The target is RNA 2',3'-cyclic phosphodiesterase from Paenibacillus.

Target sequence: MSVEEEKWRLFVAVALPESVKNQLHAWCLERRKDWKFRKWVHPADYHITLQFLGDTPVTRVQALLDGLREAAAEARPFRLEAAGIGAFGRPDQPRVLWCGVDGDVDALRHLHSRVIAVNARLGYVPEERPYAPHITLARKFSEGEKLRDPLANKGLSFGDWTNDTIMLYRTRVTVSPMYEVVGIVSMRK

Starting nanobody, numbered sequentially: QVQLVESGGGLVQAGGSLRLSCAASGFTLSRDIVWWYRQAPGKEREWVAAIDPRDGGTWYADSVKGRFTISRDNAKNTVYLQMNSLKPEDTAVYYCNVIQESDEGLLFAYWGQGTQVTVSA

Here is the predicted structure of the unmutated complex.
Amino acid sequence: MSVEEEKWRLFVAVALPESVKNQLHAWCLERRKDWKFRKWVHPADYHITLQFLGDTPVTRVQALLDGLREAAAEARPFRLEAAGIGAFGRPDQPRVLWCGVDGDVDALRHLHSRVIAVNARLGYVPEERPYAPHITLARKFSEGEKLRDPLANKGLSFGDWTNDTIMLYRTRVTVSPMYEVVGIVSMRK
Amino acid sequence: QVQLVESGGGLVQAGGSLRLSCAASGFTLSRDIVWWYRQAPGKEREWVAAIDPRDGGTWYADSVKGRFTISRDNAKNTVYLQMNSLKPEDTAVYYCNVIQESDEGLLFAYWGQGTQVTVSA
Repeated sequence: MSVEEEKWRLFVAVALPESVKNQLHAWCLERRKDWKFRKWVHPADYHITLQFLGDTPVTRVQALLDGLREAAAEARPFRLEAAGIGAFGRPDQPRVLWCGVDGDVDALRHLHSRVIAVNARLGYVPEERPYAPHITLARKFSEGEKLRDPLANKGLSFGDWTNDTIMLYRTRVTVSPMYEVVGIVSMRK
Repeated sequence: QVQLVESGGGLVQAGGSLRLSCAASGFTLSRDIVWWYRQAPGKEREWVAAIDPRDGGTWYADSVKGRFTISRDNAKNTVYLQMNSLKPEDTAVYYCNVIQESDEGLLFAYWGQGTQVTVSA
């Protein structure tokens, strides 16, 4: 008797181009000298999360991709920019270091809403809190250290791009880089 | 209806004082760090003060240390920014902000509409 079905830990995201990942990574390498976070995100794993789906039966992946194609068909490519540095948690000992998202943020928020809506039809509960798009760079500032100069790096930009896809990623927690592409869905031009 | 509402702004002469309030409805301020930010015309938004509800820890930007005090009243679900010895450089729209994180690492940001503070010479 089978009592278990294979599940993948999935999430929906916007990908970053290699040029932006490279600029973020170079900046992070310099900051590692002064900023003692315990875990720095691998540059191949930089992304903008739209929705976390959690443990999902593999048999549902095609339905998820079909829904994402529907969301993408109603969207047009839009400009994004990786810009600004911030932190979540205590100012001198944050839990998360992140890069902000600029550009056509309204288009990004609309895409987020469409993704939530198509996945709600598959039983994924919509999040009601105000989505704050970001790119996680590092986590868990070290105990016993203090971050010098709170994290407000105004005017920093790590590049802009035109986003024309929606990504479905699988998390593989014991591997680095940890995110595997399950599917890519293109927007219409 | 979930929102943050700032109040207490106004026009004041240099050296004066104001007290700003950030009131929340639809969620409780006692769980998340509350930030005050400000934005002057033509400038980027910058943080001013923060308070951690868990141990009451406070942080201040260097430009306001000794002049501003952040505090909270859990019974009123409100955070305050007492601003003393105001300078013309303190002229800005002041915002309160709360960021929440899901267990999965998503961020959610609540911002108020802002309250104008104008400090005349």

All structures and outcomes here are computational predictions, not measurements.

Problem: Does the W59M+L107I mutant improve on the template, meaning the best design so far?

Solution: No, predicted binding is far worse. In CDR2, Met59 still touches target Arg90 and Pro91 but loses tryptophan's packing and hydrogen bond with Asp92. In CDR3, Ile107 keeps the backbone hydrogen bond to target Ala132 but no longer reaches Trp98. Either loss could be responsible.

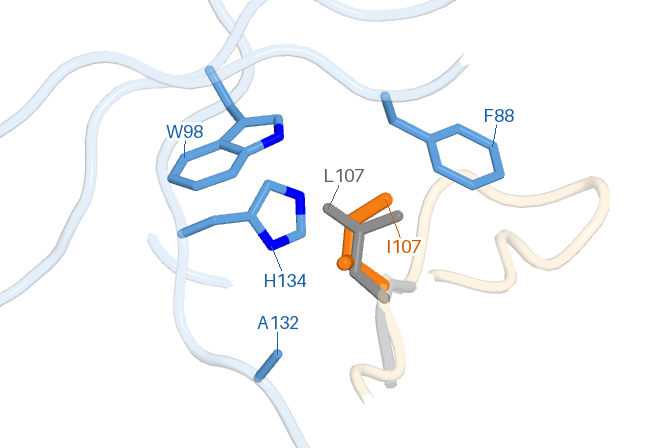
L107I beside target Phe88, Trp98, Ala132 and His134, with the old side chain gray, the new one orange and target residues blue. These views use one predicted model apiece and draw its polar contacts as dashes; the text counts only contacts that most of the models share.

Problem: Is this binder improved by F108W+Y110D?

Solution: It appears not; predicted binding worsens sharply. The original CDR3 rings both lie against target Arg129 and Pro130, with Phe108 also reaching Glu127. The mutant yields no reliable docked structure, so the contacts cannot say whether added bulk or a ring traded for charge is to blame.

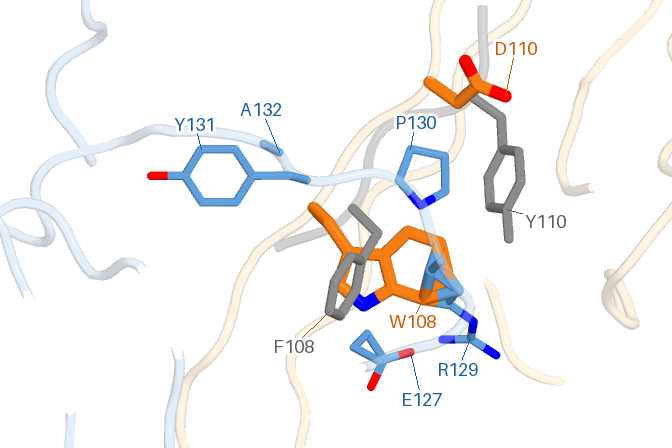
F108W+Y110D near target Glu127, Arg129 and Pro130.

Problem: What is the call on L106M+F108Y: keep, cut or indifferent?

Solution: Keep; predicted binding improves, and this becomes the template. In CDR3, Met106 retains leucine's contact with target Thr49, and Tyr108 retains phenylalanine's with Glu127, Arg129 and Pro130. Both now touch target Tyr131 too. Their slightly longer reach may help, though neither replacement can be credited separately.

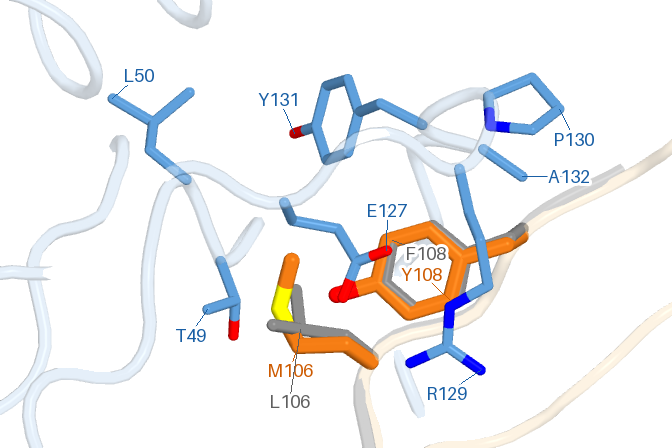
L106M+F108Y with target Thr49, Glu127, Arg129, Pro130 and Tyr131.

Problem: Does L107N undermine what the template does well?

Solution: Yes, modelled binding weakens. In this template, CDR3 Leu107 rests against target Phe88 and His134. Asparagine preserves the backbone bond to Ala132 and adds a hydrogen bond to His134, but loses Phe88. A polar amide seems a poor trade for leucine among these aromatic rings.

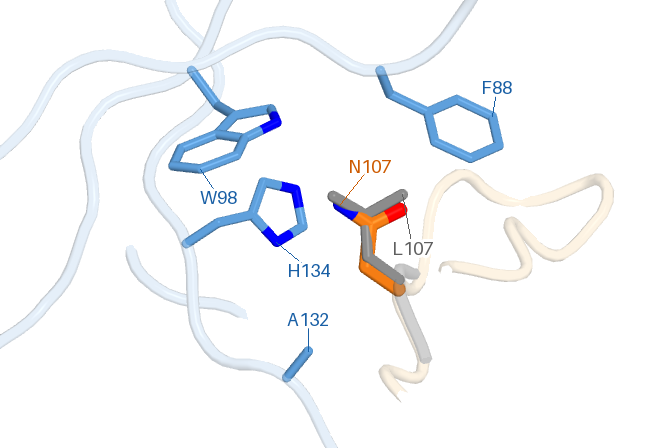
L107N among target Phe88, Trp98, Ala132 and His134.

Problem: Is the Y110M mutant expected to bind more strongly than the template, or more weakly?

Solution: More weakly. This CDR3 position touches target Arg129 and Pro130 with either side chain, so the contacts alone do not explain the drop. A flat ring may cover arginine and proline better than a flexible chain does.

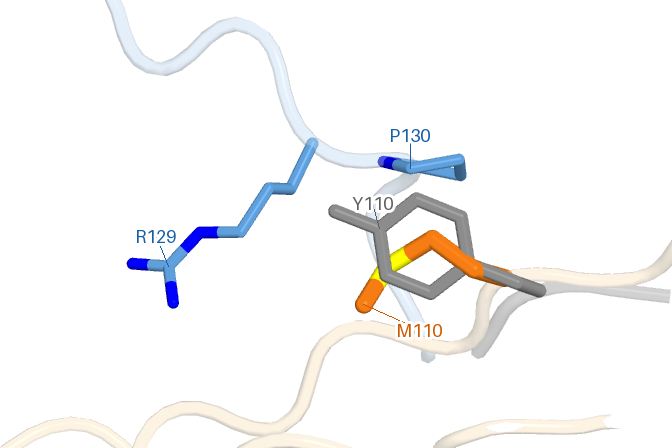
Y110M beside target Arg129 and Pro130.

Problem: Does I33G+L107R represent an improvement?

Solution: No, a large predicted regression. Glycine in CDR1 gives up isoleucine's packing against target Gly89 and Arg90. Arg107 reaches target Trp98 instead of Phe88, bringing charge into a largely nonpolar site. Salt bridges from binder Asp52 to target Arg90 and binder Glu101 to target Arg95 also disappear. Both replacements may contribute.

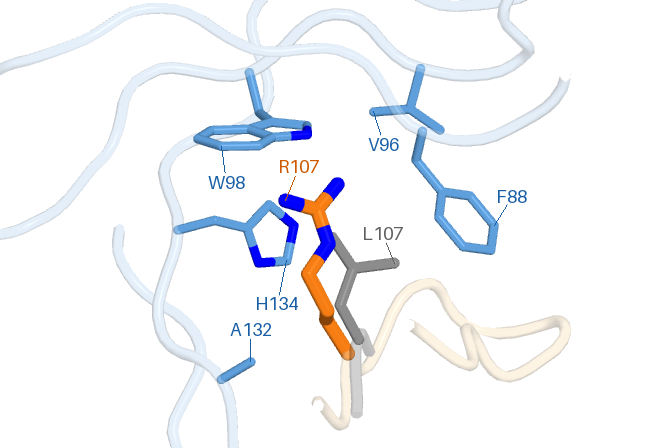
L107R near target Phe88, Trp98, Ala132 and His134.

Problem: Is the binder improved by E101M?

Solution: It appears so; predicted binding strengthens, and this mutant is the new template. CDR3 Glu101 touched target Phe88 and formed salt bridges with Arg95 and Arg139. Methionine gives up those bridges but packs against both Phe88 and Val96, while binder Gly105 gains a backbone hydrogen bond to target His134. Nonpolar coverage seems worth more here than charge pairing.

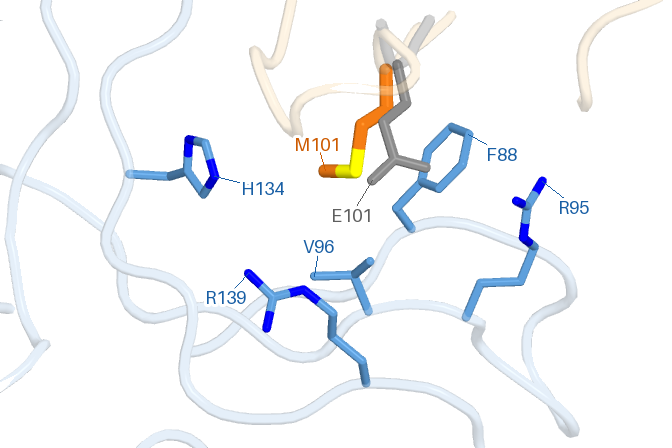
E101M with target Phe88, Arg95, Val96 and Arg139.

Problem: Should S102D+L107N be kept, cut or treated with indifference?

Solution: Cut; computed binding worsens. CDR3 position 102 only grazes target Arg129 as either serine or aspartate. Asn107 hydrogen-bonds to target His134 but loses Trp98, which leucine touches in the current template. Since L107N was unfavorable alone, it is the likelier cause.

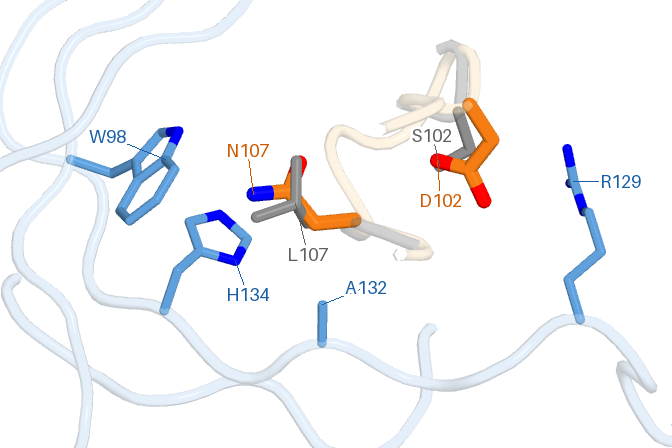
S102D+L107N near target Trp98, Arg129, Ala132 and His134.

Problem: Does M106Q undermine the template's strengths?

Solution: No, predicted binding keeps pace, and the template stays. Glutamine at this CDR3 position holds on to target Tyr131, trades Thr49 for Phe52 and hydrogen-bonds to the Ala132 backbone. The gains and losses apparently balance, suggesting room for a long polar side chain.

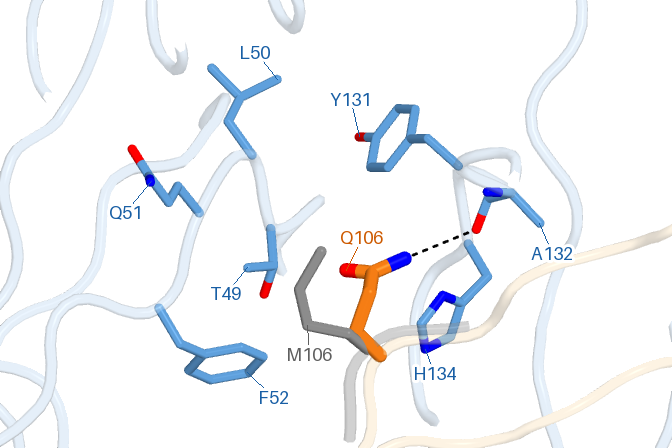
M106Q with target Thr49, Phe52, Tyr131 and Ala132.

Problem: Which better describes the Y108T mutant, a stronger predicted binder or a weaker one?

Solution: A weaker one. The short threonine no longer reaches target Glu127. It hydrogen-bonds to the backbone of target Pro130, but neighboring binder Ala109 loses its own backbone bond to that residue. This part of CDR3 probably needs a longer side chain.

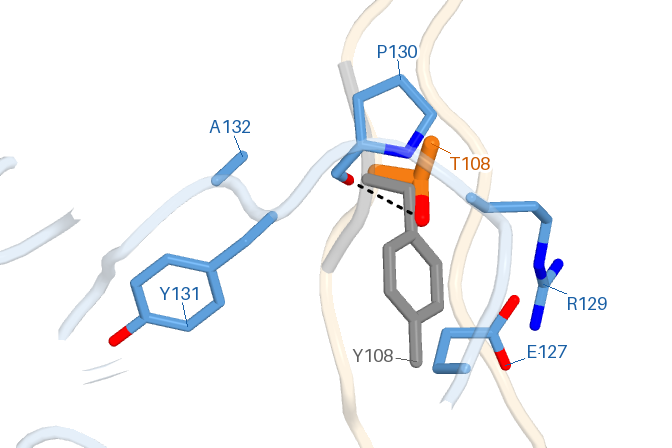
Y108T beside target Glu127, Arg129 and Pro130.

Problem: Does the I99F+Y108R mutant improve on the template?

Solution: No; modelled binding is about the same, so neither replacement is adopted. In CDR3, Phe99 adds target Trp98 to isoleucine's contact with Phe88. Arg108 spans target Glu127, Arg129 and Pro130 as tyrosine did, but brings positive charge close to Arg129. Better packing may offset repulsion, or both changes may be neutral.

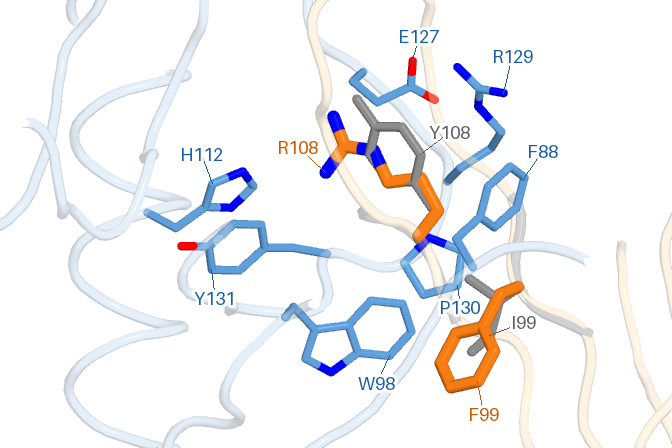
I99F+Y108R with target Phe88, Trp98, Glu127, Arg129 and Pro130.

Problem: Is this binder improved by Q100K+Y110E?

Solution: It appears not; predicted binding falls steeply. CDR3 Gln100 hydrogen-bonded to target Arg129, whereas lysine merely brushes Phe88. Glu110 keeps target Pro130 but loses tyrosine's contact with Arg129, despite their opposite charges. Losing hold of that arginine from both positions plausibly explains the decline.

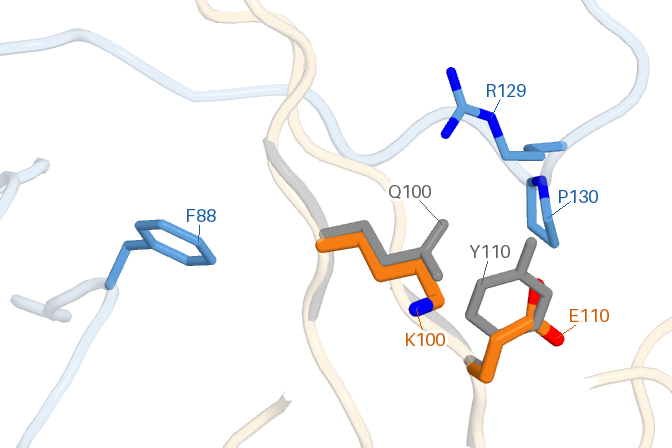
Q100K+Y110E near target Phe88, Arg129 and Pro130.

Problem: What is the call on W35Y: keep, cut or indifferent?

Solution: Indifferent; predicted binding is flat, and Trp35 stays. This CDR1 tryptophan lies against target Pro91 and Leu151. Tyrosine instead hydrogen-bonds to the backbone of target Gly89, while binder Ala50 picks up contact with Pro91. The exchange seems roughly even.

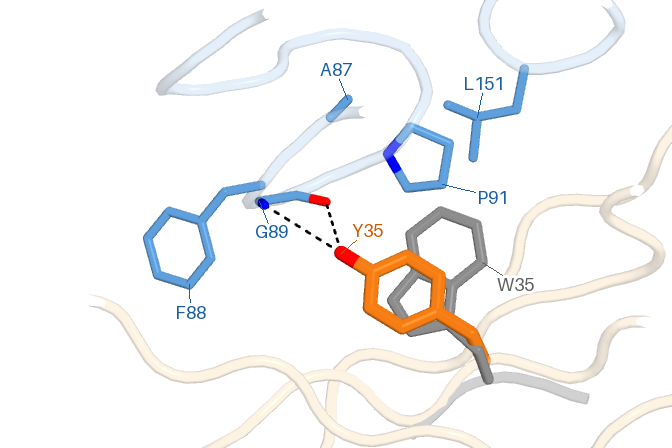
W35Y with target Gly89, Pro91 and Leu151.

Problem: Does I33L+Y108D undermine what the template does well?

Solution: Yes, severely, according to the prediction. CDR1 Ile33 packed against target Gly89 and Arg90, and CDR3 Tyr108 against Glu127, Arg129 and Pro130. No dependable binding arrangement emerges, so the cause is uncertain. Aspartate is short, like the unfavorable threonine, and might repel Glu127, but leucine's different branching could also matter.

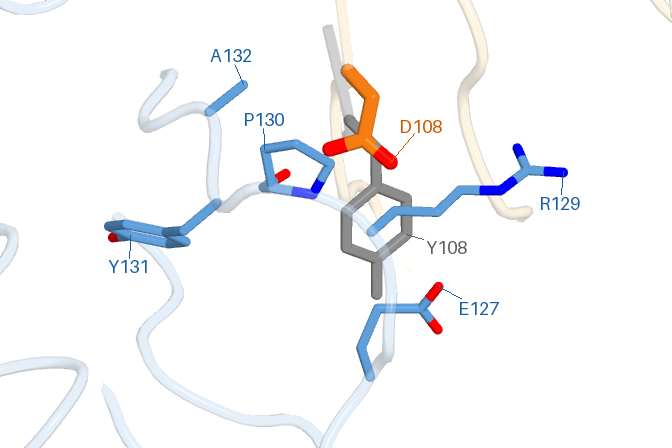
Y108D near target Glu127, Arg129 and Pro130.

Problem: Is the D52H+I99W mutant expected to be a stronger binder or a weaker one?

Solution: A stronger one, and it becomes the template. In CDR2, His52 replaces aspartate's salt bridge to target Arg90 with a hydrogen bond and packing. In CDR3, Trp99 covers target Phe88 and Trp98, where isoleucine reached only Phe88. Both rings plausibly help, but their effects are not separated, and Phe99 reached the same residues in a mutant with no net gain.

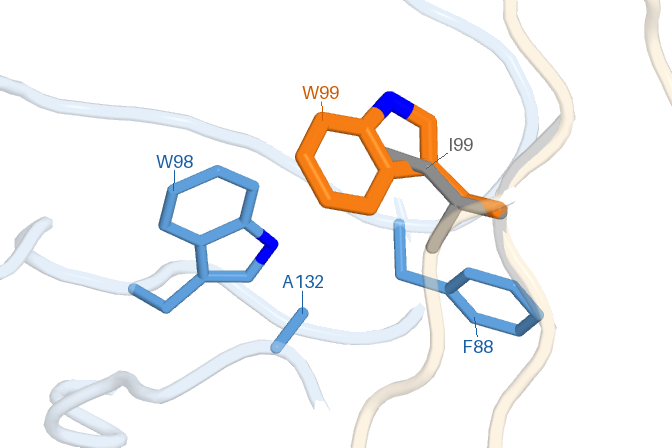
I99W beside target Phe88 and Trp98.

Problem: Does A109L represent an improvement?

Solution: No, a predicted regression. This CDR3 position keeps its backbone hydrogen bond to target Pro130, and the larger side chain finds no new partner. Binder Tyr108 gains contact with target Tyr131, but binder His52 loses its hydrogen bond to target Arg90. The bulk may shift the nanobody, though the contacts do not show how.

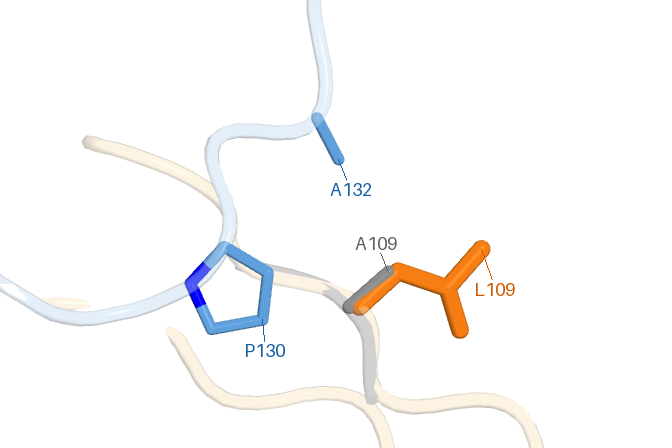
A109L beside target Pro130 and Ala132.

The best design overall carries D52H+I99W+E101M+L106M+F108Y. It is predicted to bind far better than the starting nanobody, with a confidently modelled interface.

Final sequence: QVQLVESGGGLVQAGGSLRLSCAASGFTLSRDIVWWYRQAPGKEREWVAAIHPRDGGTWYADSVKGRFTISRDNAKNTVYLQMNSLKPEDTAVYYCNVWQMSDEGMLYAYWGQGTQVTVSA

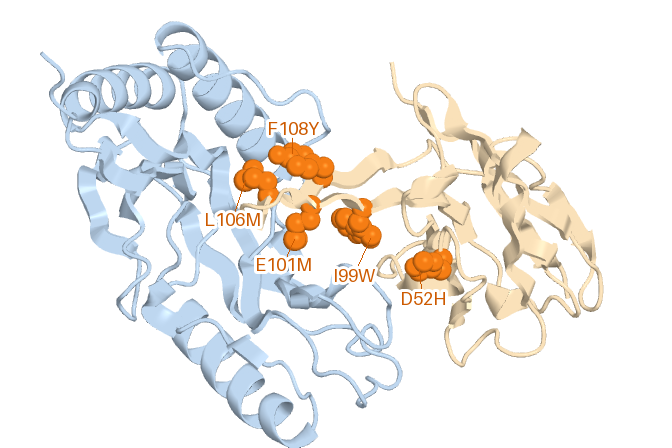
The final complex, with the target pale blue, the binder pale orange and side chains that differ from the start shown as orange spheres.

The predictions favor a CDR3 that covers the target's Phe88, Val96 and Trp98 with nonpolar side chains: tryptophan at 99, methionine at 101 and leucine at 107. Binder positions 107 and 109 also make backbone hydrogen bonds to target Ala132 and Pro130, and 109 does better with alanine than leucine. Around target Arg129 and Pro130, the preferred arrangement is a long side chain such as tyrosine at 108, an aromatic ring at 110 and a hydrogen-bonding glutamine at 100. On the target's Gly89 to Asp92 loop, the best design uses Ile33, His52, Asp55 and Trp59, although none was varied alone. Position 106 accepts methionine or glutamine, and 35 accepts tryptophan or tyrosine.

The predictions argue against asparagine at 107, a short side chain at 108 and removing the ring at 110. Every mutant with an acid at 108 or 110 fared far worse, though each carried a second replacement. Nearby target arginines are therefore not reason enough to add negative charge, and a new hydrogen bond does not reliably repay lost packing.